# Shaping a minibinder against an ArsR/SmtB family transcription factor

The target is an ArsR/SmtB family transcription factor from Pseudomonadota.

Target sequence: MLENQQLISFFKALASEKRQEILIQIFLDGESHSVSEVAERANIALSTASTHLTILKREKILVSEKKGKDVLYQGNRKYLANVFQALSERFSCC

Starting minibinder: EEEEEEEEEEEEEEREAKKEMVKFAILFAKRLIKYYRRKGKGRELVETLEERVEKLVRDLKGSSGDESELERVVLKQAREVLPFFAKFFRVLL

This is the structural model for those sequences.
Amino acid sequence: MLENQQLISFFKALASEKRQEILIQIFLDGESHSVSEVAERANIALSTASTHLTILKREKILVSEKKGKDVLYQGNRKYLANVFQALSERFSCC
Amino acid sequence: EEEEEEEEEEEEEEREAKKEMVKFAILFAKRLIKYYRRKGKGRELVETLEERVEKLVRDLKGSSGDESELERVVLKQAREVLPFFAKFFRVLL
């Protein structure tokens, strides 16, 4: 279970308009995507895309895997589902 | 004395976390609704999510920054919106 400061950090990472756009427009297909693909599809600089993906990985919203010379990112759907389920249970009672 | 300060700090942190959680839920839900409408898919999902988000927004607008209203909104969000997101992320992300 995330502690309160970790939860604040988690939701601040998710609250960015650009990061929400990246998640919704690119990662909802359940597939892996490279930094360059994200940059192209989100119409942002490569370094900006890398920063956003690093932030999302730090919060475990995405996971990454190195395949050859590319780093591929993918949604961490089990973790996210578990976080939101746990928050629902934590705040639904009492 | 140090325990009282630590409890106040944790309560403030939890309140901040609740505010960030409510903010996320509204913003992300609105973006999801827009996305699925543009794709012409998920009509039932969009209608359900829109209804639940509109209730949260109305509850927040009816609040004058009252702390008890934040707790009420958080409770409704936890019961109605967070389970939706849990299922959503398990399947679609």

Nothing here comes from a binding experiment; every structure and every outcome is a prediction.

## The central hydrophobic patch

The first design carries the binder replacements E16F/F24K/F88Y and is predicted to be strongly deleterious. No reliable bound arrangement emerges. Originally, binder F24 rests against the target's F11, L14 and F84, binder E16 forms a salt bridge with target K12, and binder F88 touches target L28. Placing a charged lysine among greasy side chains is a likely cost, though removing the salt bridge may matter too. The starting sequence remains the template, meaning the best design so far, on which the next is built.

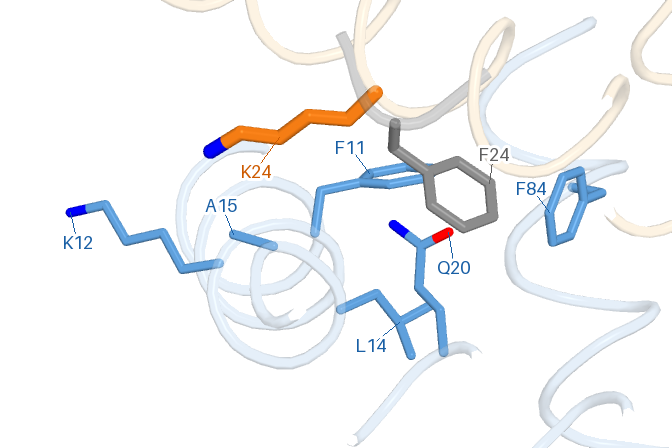
F24K near target F11, L14 and F84, with the old side chain in gray, the new one in orange and target residues in blue. Each close-up shows one of several predicted models, with close polar atoms joined by dashes; the text counts only contacts that most of the models share.

A17L/L75Y/A78V/A86F is predicted to impair binding. Binder L17 extends from target L7 to I8 and F11, and binder F86 reaches target F11 and L87. However, binder positions 75 and 78 both let go of target S92, and 78 loses its backbone hydrogen bonds to target S88 and S92. The added bulk may keep the binder's third helix from sitting closely.

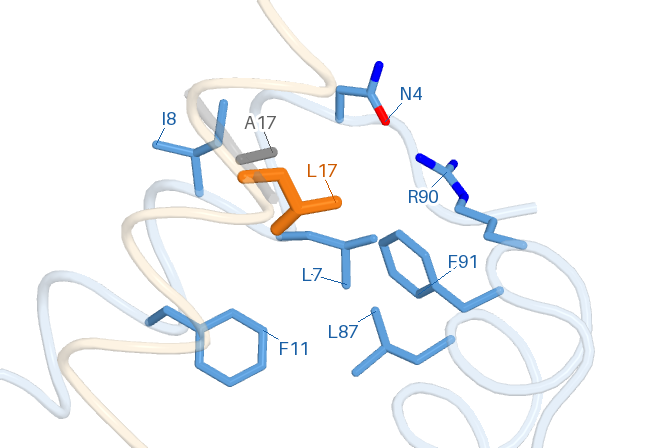
A17L beside target L7, I8 and F11.

Next comes A17L/P83R/L93A, which is predicted to be beneficial and becomes the template. Where alanine met only target L7, binder L17 now also lies against N4, I8, F11 and F91, plausibly filling a hydrophobic gap. Binder R83 keeps the contact with target S88 while removing a proline that could strain the third helix. Binder A93 trades leucine's partners, including target F27, L28 and L80, for R77. No single replacement can be given the credit.

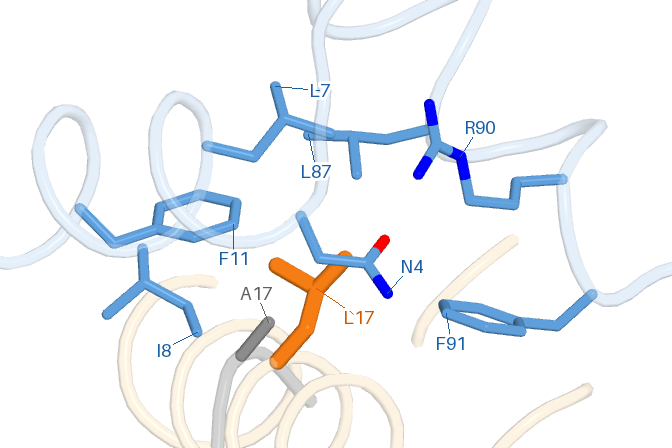
A17L among target N4, L7, I8, F11 and F91.

K18I/F24M/L82F is predicted to be deleterious. Binder position 18 loses its contact with target F91, as does binder L17. Binder M24 keeps the phenylalanine's partners, and F82 adds target F11. The cost may lie in looser packing around target F91, or in methionine covering its patch less well than a flat ring.

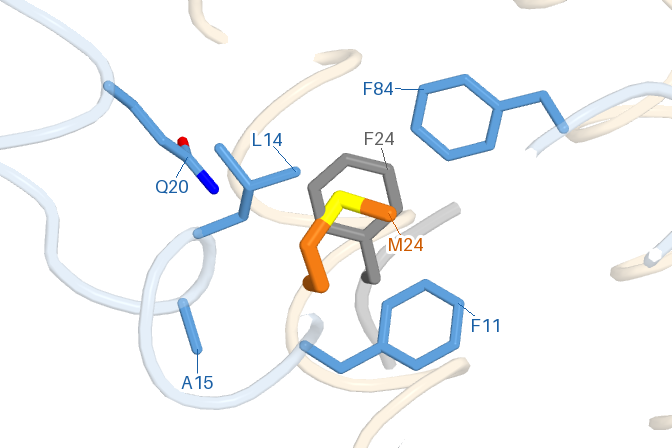
F24M facing target F11, L14 and F84.

## Along the target's C-terminal end

The predicted effect of E14R/R79K/L82F/A86G is neutral, so the template stays. Binder R14 still touches target F91, binder position 79 moves its hydrogen bond from the backbone of target S88 to that of R90, and binder F82 adds target F11. Binder G86 only grazes target A81, F84 and Q85. Glycine offers no side chain and tends to destabilize helices, which might offset gains nearby.

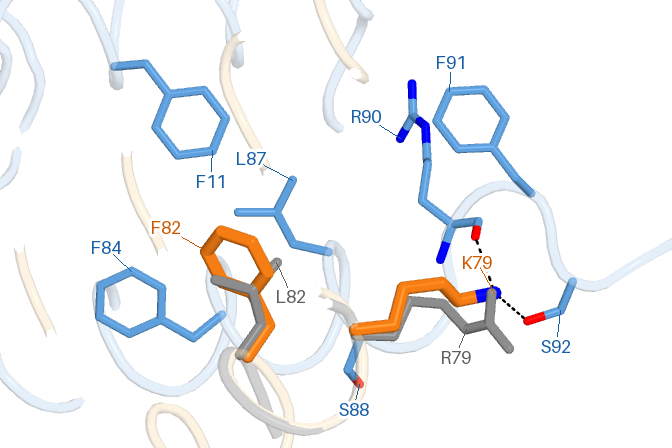
R79K/L82F with target F11, F84, L87, S88 and R90.

R79K/L82F/A86M is predicted to improve binding, and all three replacements enter the template. Binder K79 now hydrogen-bonds to the backbone of target R90, F91 and C94, a good use of lysine's flexible chain and charged tip against a loop. The ring of binder F82 spans target F11, F84, L87 and S88, while binder M86 holds on to target F84 and Q85. The previous design shares K79 and F82, so the difference between the two lies in methionine rather than glycine at 86, in keeping binder E14, or both.

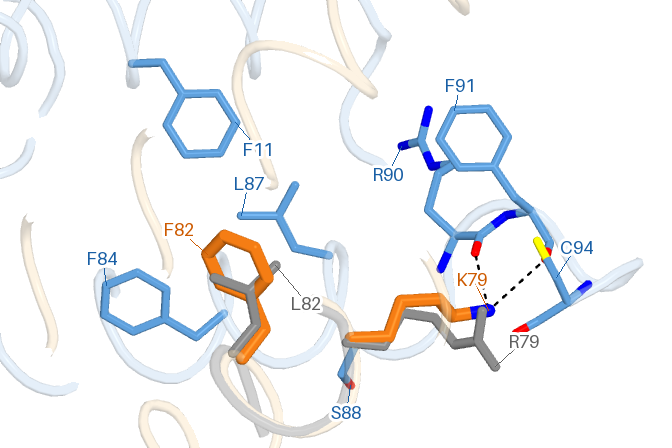
R79K/L82F with target F11, F84, R90, F91 and C94.

## Around target F11 and F84

For M21L/F24M/Y35H, the prediction is a large impairment of binding. Binder L21 and H35 keep their predecessors' partners, but M24 retains only target F11, giving up L14 and F84. Further along the first helix, binder E13 loses target Q5 and binder E14 loses target F91, suggesting that the helix sits differently.

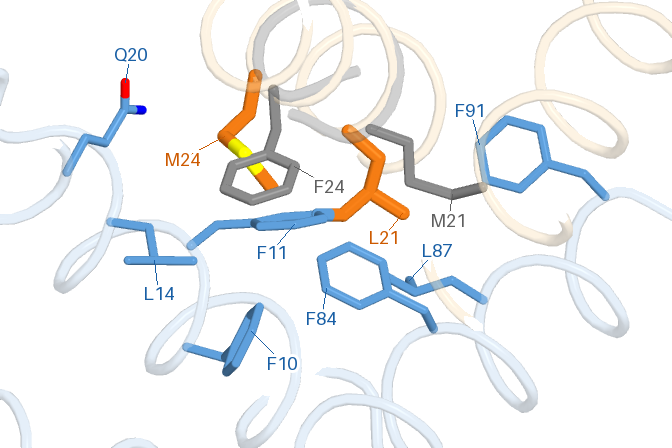
M21L/F24M near target F11, L14, F84, L87 and F91.

F24H/R90I/L92Q is predicted to be highly deleterious. Binder H24 touches only target F11, so a smaller, more polar ring seems a poor substitute for phenylalanine. Binder I90 cannot make arginine's hydrogen bond to target Q85. Binder Q92 keeps a backbone hydrogen bond to target R77 but loses leucine's packing against L28 and R77. Any of these losses could contribute.

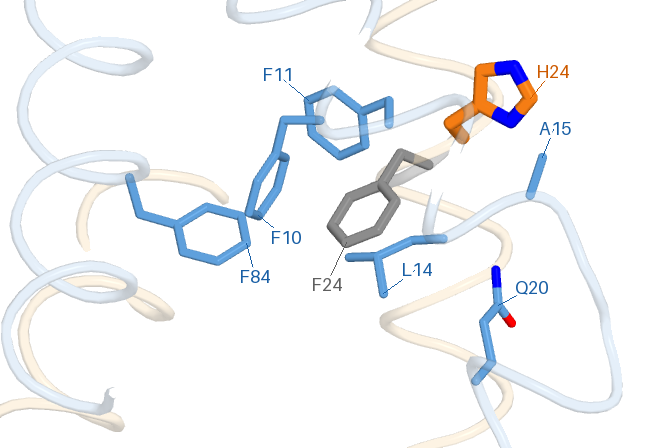
F24H beside target F11, L14 and F84.

With L75V/F85Y/M86E/R90F, binding is predicted to be impaired. The shorter binder V75 no longer reaches target F91, and binder F90 gives up the hydrogen bond to target Q85 without finding a lasting partner. Binder Y85 and E86 keep their neighbors, but bring a hydroxyl and a negative charge next to target F84, which probably prefers nonpolar company.

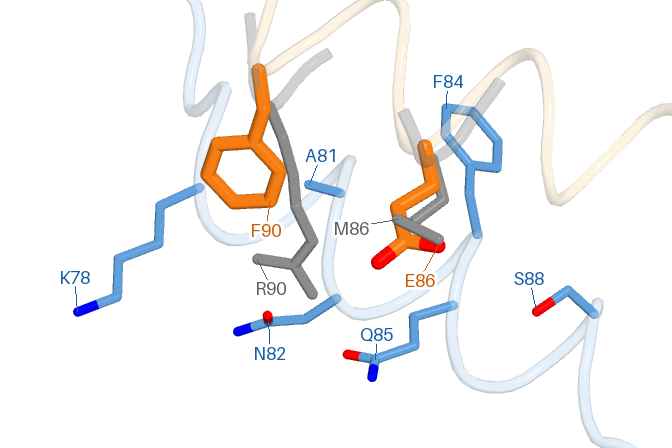
M86E/R90F near target A81, F84 and Q85.

## The first helix and the surfaces beyond it

K34R/Y35H/Y36M/D59V is predicted to be beneficial and is carried forward whole. Binder positions 34, 36 and 59 have no persistent contact with the target before or after. Binder H35 keeps target I24 but drops Q25, and binder L32 also loses target I24. The contacts do not explain the gain, which might arise within the binder's own fold.

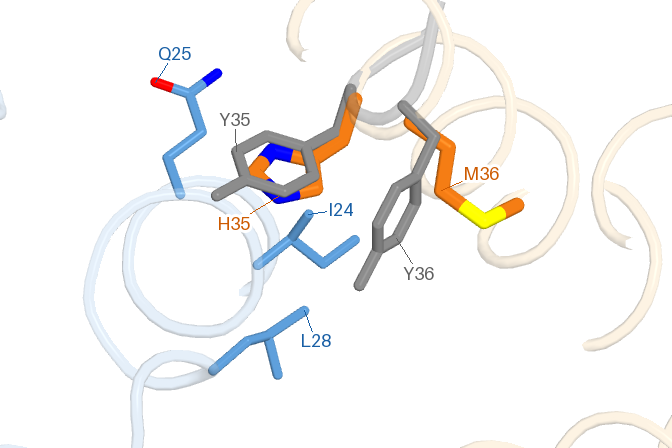
Y35H/Y36M with target I24, Q25 and L28.

E1H/M21L/S64P is predicted to impair binding. Binder positions 1 and 64 lie in loops off the interface, and L21 meets target F11, L87 and F91 just as methionine does. Yet binder E13 again loses target Q5, while binder E14 exchanges target F91 for a salt bridge with target R90. Branched leucine may fit this spot differently from slender methionine and nudge the helix, though the loop replacements cannot be ruled out.

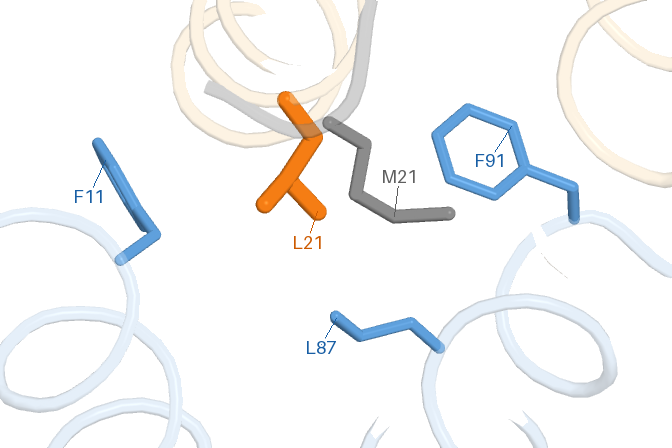
M21L against target F11, L87 and F91.

The design M21L/F24M/K30R is predicted to be strongly deleterious. Binder position 30 stays clear of the target, L21 keeps its partners, and M24 loses target L14 and F84. Binder E13 and E14 once more slip from target Q5 and F91. The resemblance to M21L/F24M/Y35H points to the shared pair as the likely cause.

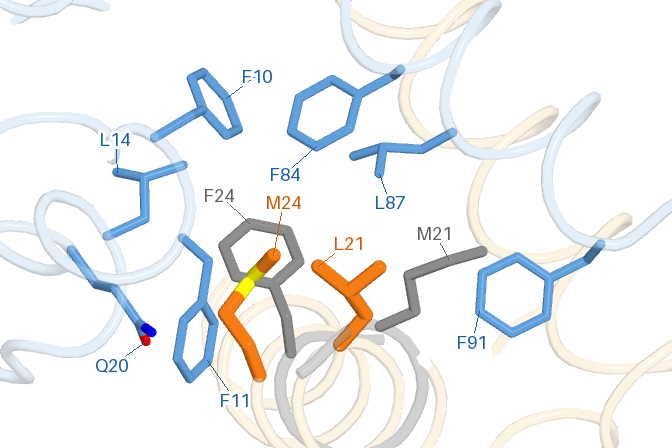
M21L/F24M among target F11, L14, F84 and F91.

G65P/E71A/V73A comes out as neutral in the prediction and is not adopted. These binder positions, in a loop and the early third helix, make no lasting contact with the target in either form, and the interface is unchanged.

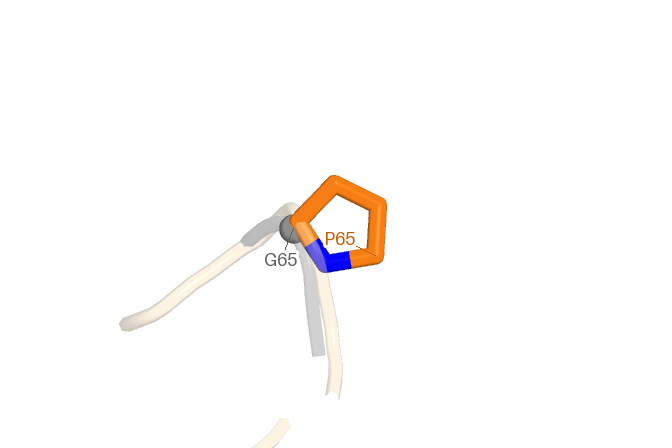
G65P, with no target residue close enough to show.

K19R/M21L/F24M is predicted to be deleterious. Binder position 19 is off the interface, L21 keeps its neighbors, and M24 is again left with target F11 alone. The penalty is milder than for the earlier designs with this pair. Binder H35 gains target L28, but whether that explains the difference is unclear.

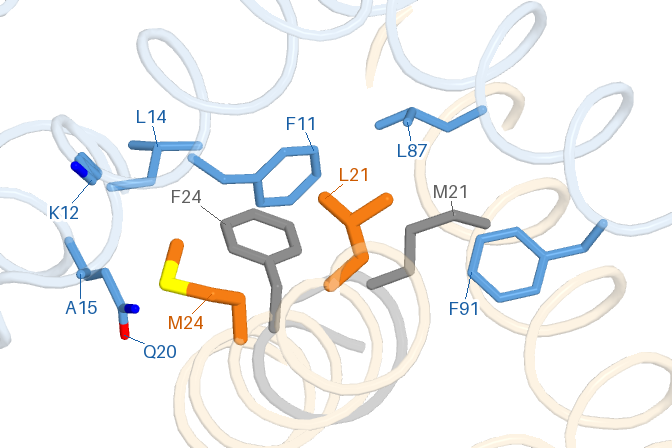
M21L/F24M beside target F11, L14, L87 and F91.

F24M/R43P/K76R is also predicted to impair binding. With binder M21 in place, M24 holds target F11 and L14 but still loses F84. Binder R76 drops lysine's contact with target C94, and binder P43 puts a proline in the second helix, away from the target. The result fits a preference for phenylalanine at 24 without isolating it.

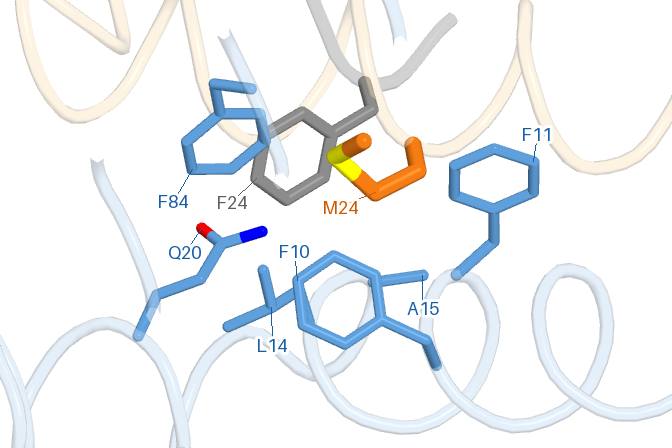
F24M near target F11, L14 and F84.

## The two ends of the interface

L17A/M21L/H35Y/K79R, which restores three starting residues alongside M21L, is predicted to impair binding severely. Binder A17 loses leucine's whole set of partners: target N4, L7, I8, F11 and F91. Binder R79 touches target S88 and F91 but makes none of lysine's hydrogen bonds to the target backbone, so positive charge alone appears insufficient there. Binder Y35 picks up target L28, without rescuing the design.

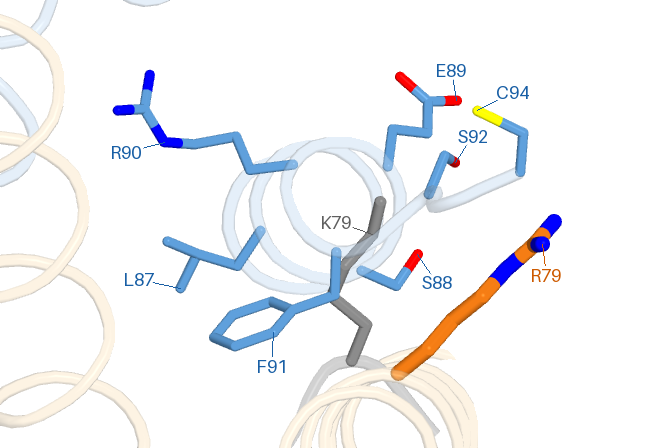
K79R alongside target S88, R90, F91 and C94.

A strongly deleterious effect is predicted for M21L/F89V/A93K. Binder F89 bridges target L28, L80, A81 and F84, whereas valine reaches only F84, probably leaving a hydrophobic hollow unfilled. Binder L21 loses target F11 this time. Binder K93 merely brushes target D29, G30 and R77, where alanine nestles against R77 and K78.

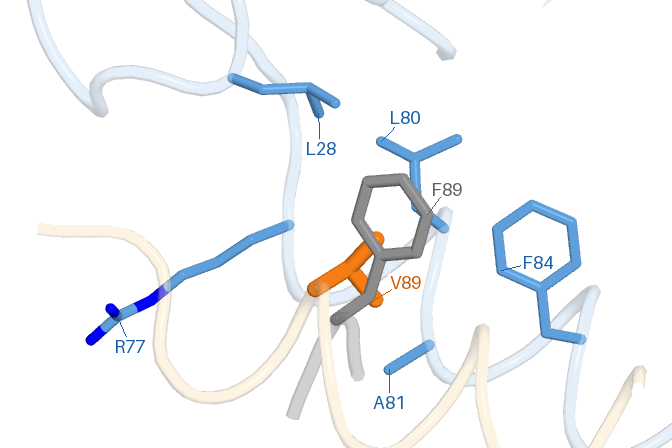
F89V with target L28, L80, A81 and F84.

E10Y/K18W/L92E is predicted to be deleterious. The new aromatic rings add little: binder Y10 only skims the target, and W18 meets target F91 as lysine does. Binder E92 loses leucine's packing against target L28 and R77 and its backbone hydrogen bond to R77. Despite their opposite charges, the glutamate forms no steady salt bridge with that arginine, suggesting that nonpolar packing serves better here.

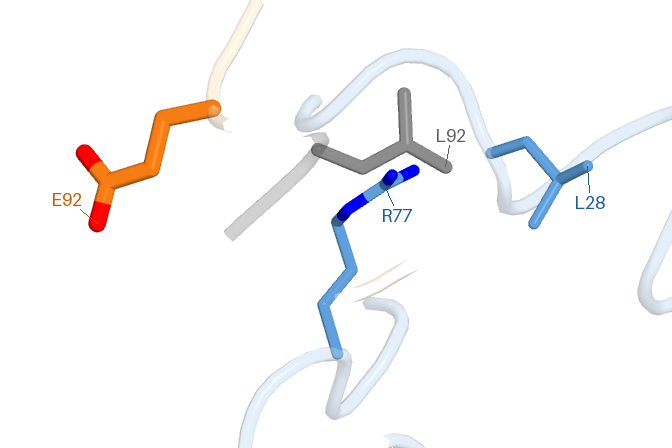
L92E near target L28 and R77.

## The interface as a whole

The best design overall is the template formed by adding A17L/P83R/L93A, then R79K/L82F/A86M, then K34R/Y35H/Y36M/D59V. It is predicted to bind far better than the starting minibinder, and its interface is modelled with confidence.

Final sequence: EEEEEEEEEEEEEERELKKEMVKFAILFAKRLIRHMRRKGKGRELVETLEERVEKLVRVLKGSSGDESELERVVLKQAKEVFRFFMKFFRVLA

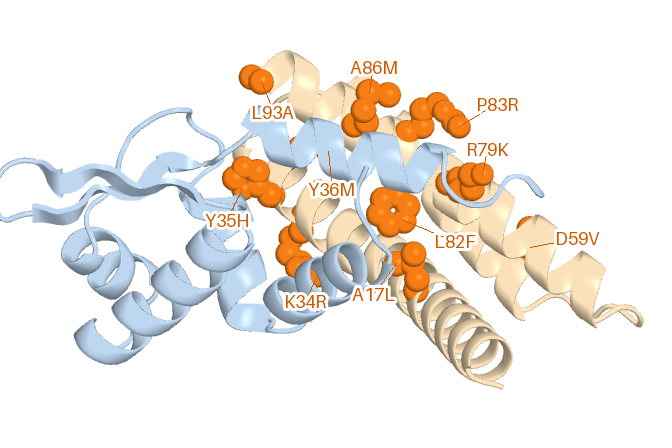
The final complex, with the target in pale blue, the binder in pale orange and side chains that differ from the start as orange spheres.

The predictions favor a binder that covers the target's hydrophobic F11, L14, F84, L87 and F91 from two helices. On the binder's first helix, that means leucine at 17, unbranched methionine at 21 and phenylalanine at 24. On its third helix, they favor phenylalanines at 82, 85 and 89, methionine at 86 and leucine at 92, with 89 and 92 extending the cover to target L28. Because replacements come in groups, each individual preference is an inference.

Around that core, the favored design places binder K79 against the backbone of the target's C-terminal loop and binder R90 against target Q85. Binder E13 hydrogen-bonds to target Q5, binder E16 and E20 pair with target K12, and binder R31 pairs with target E17.

The predictions argue against shrinking binder positions 17 or 89, and against polar or charged residues at 24, 86 or 92. Even conservative replacements deserve caution: every design containing M21L or F24M is predicted to bind less well than its template, sometimes with the new side chain touching the very same target residues.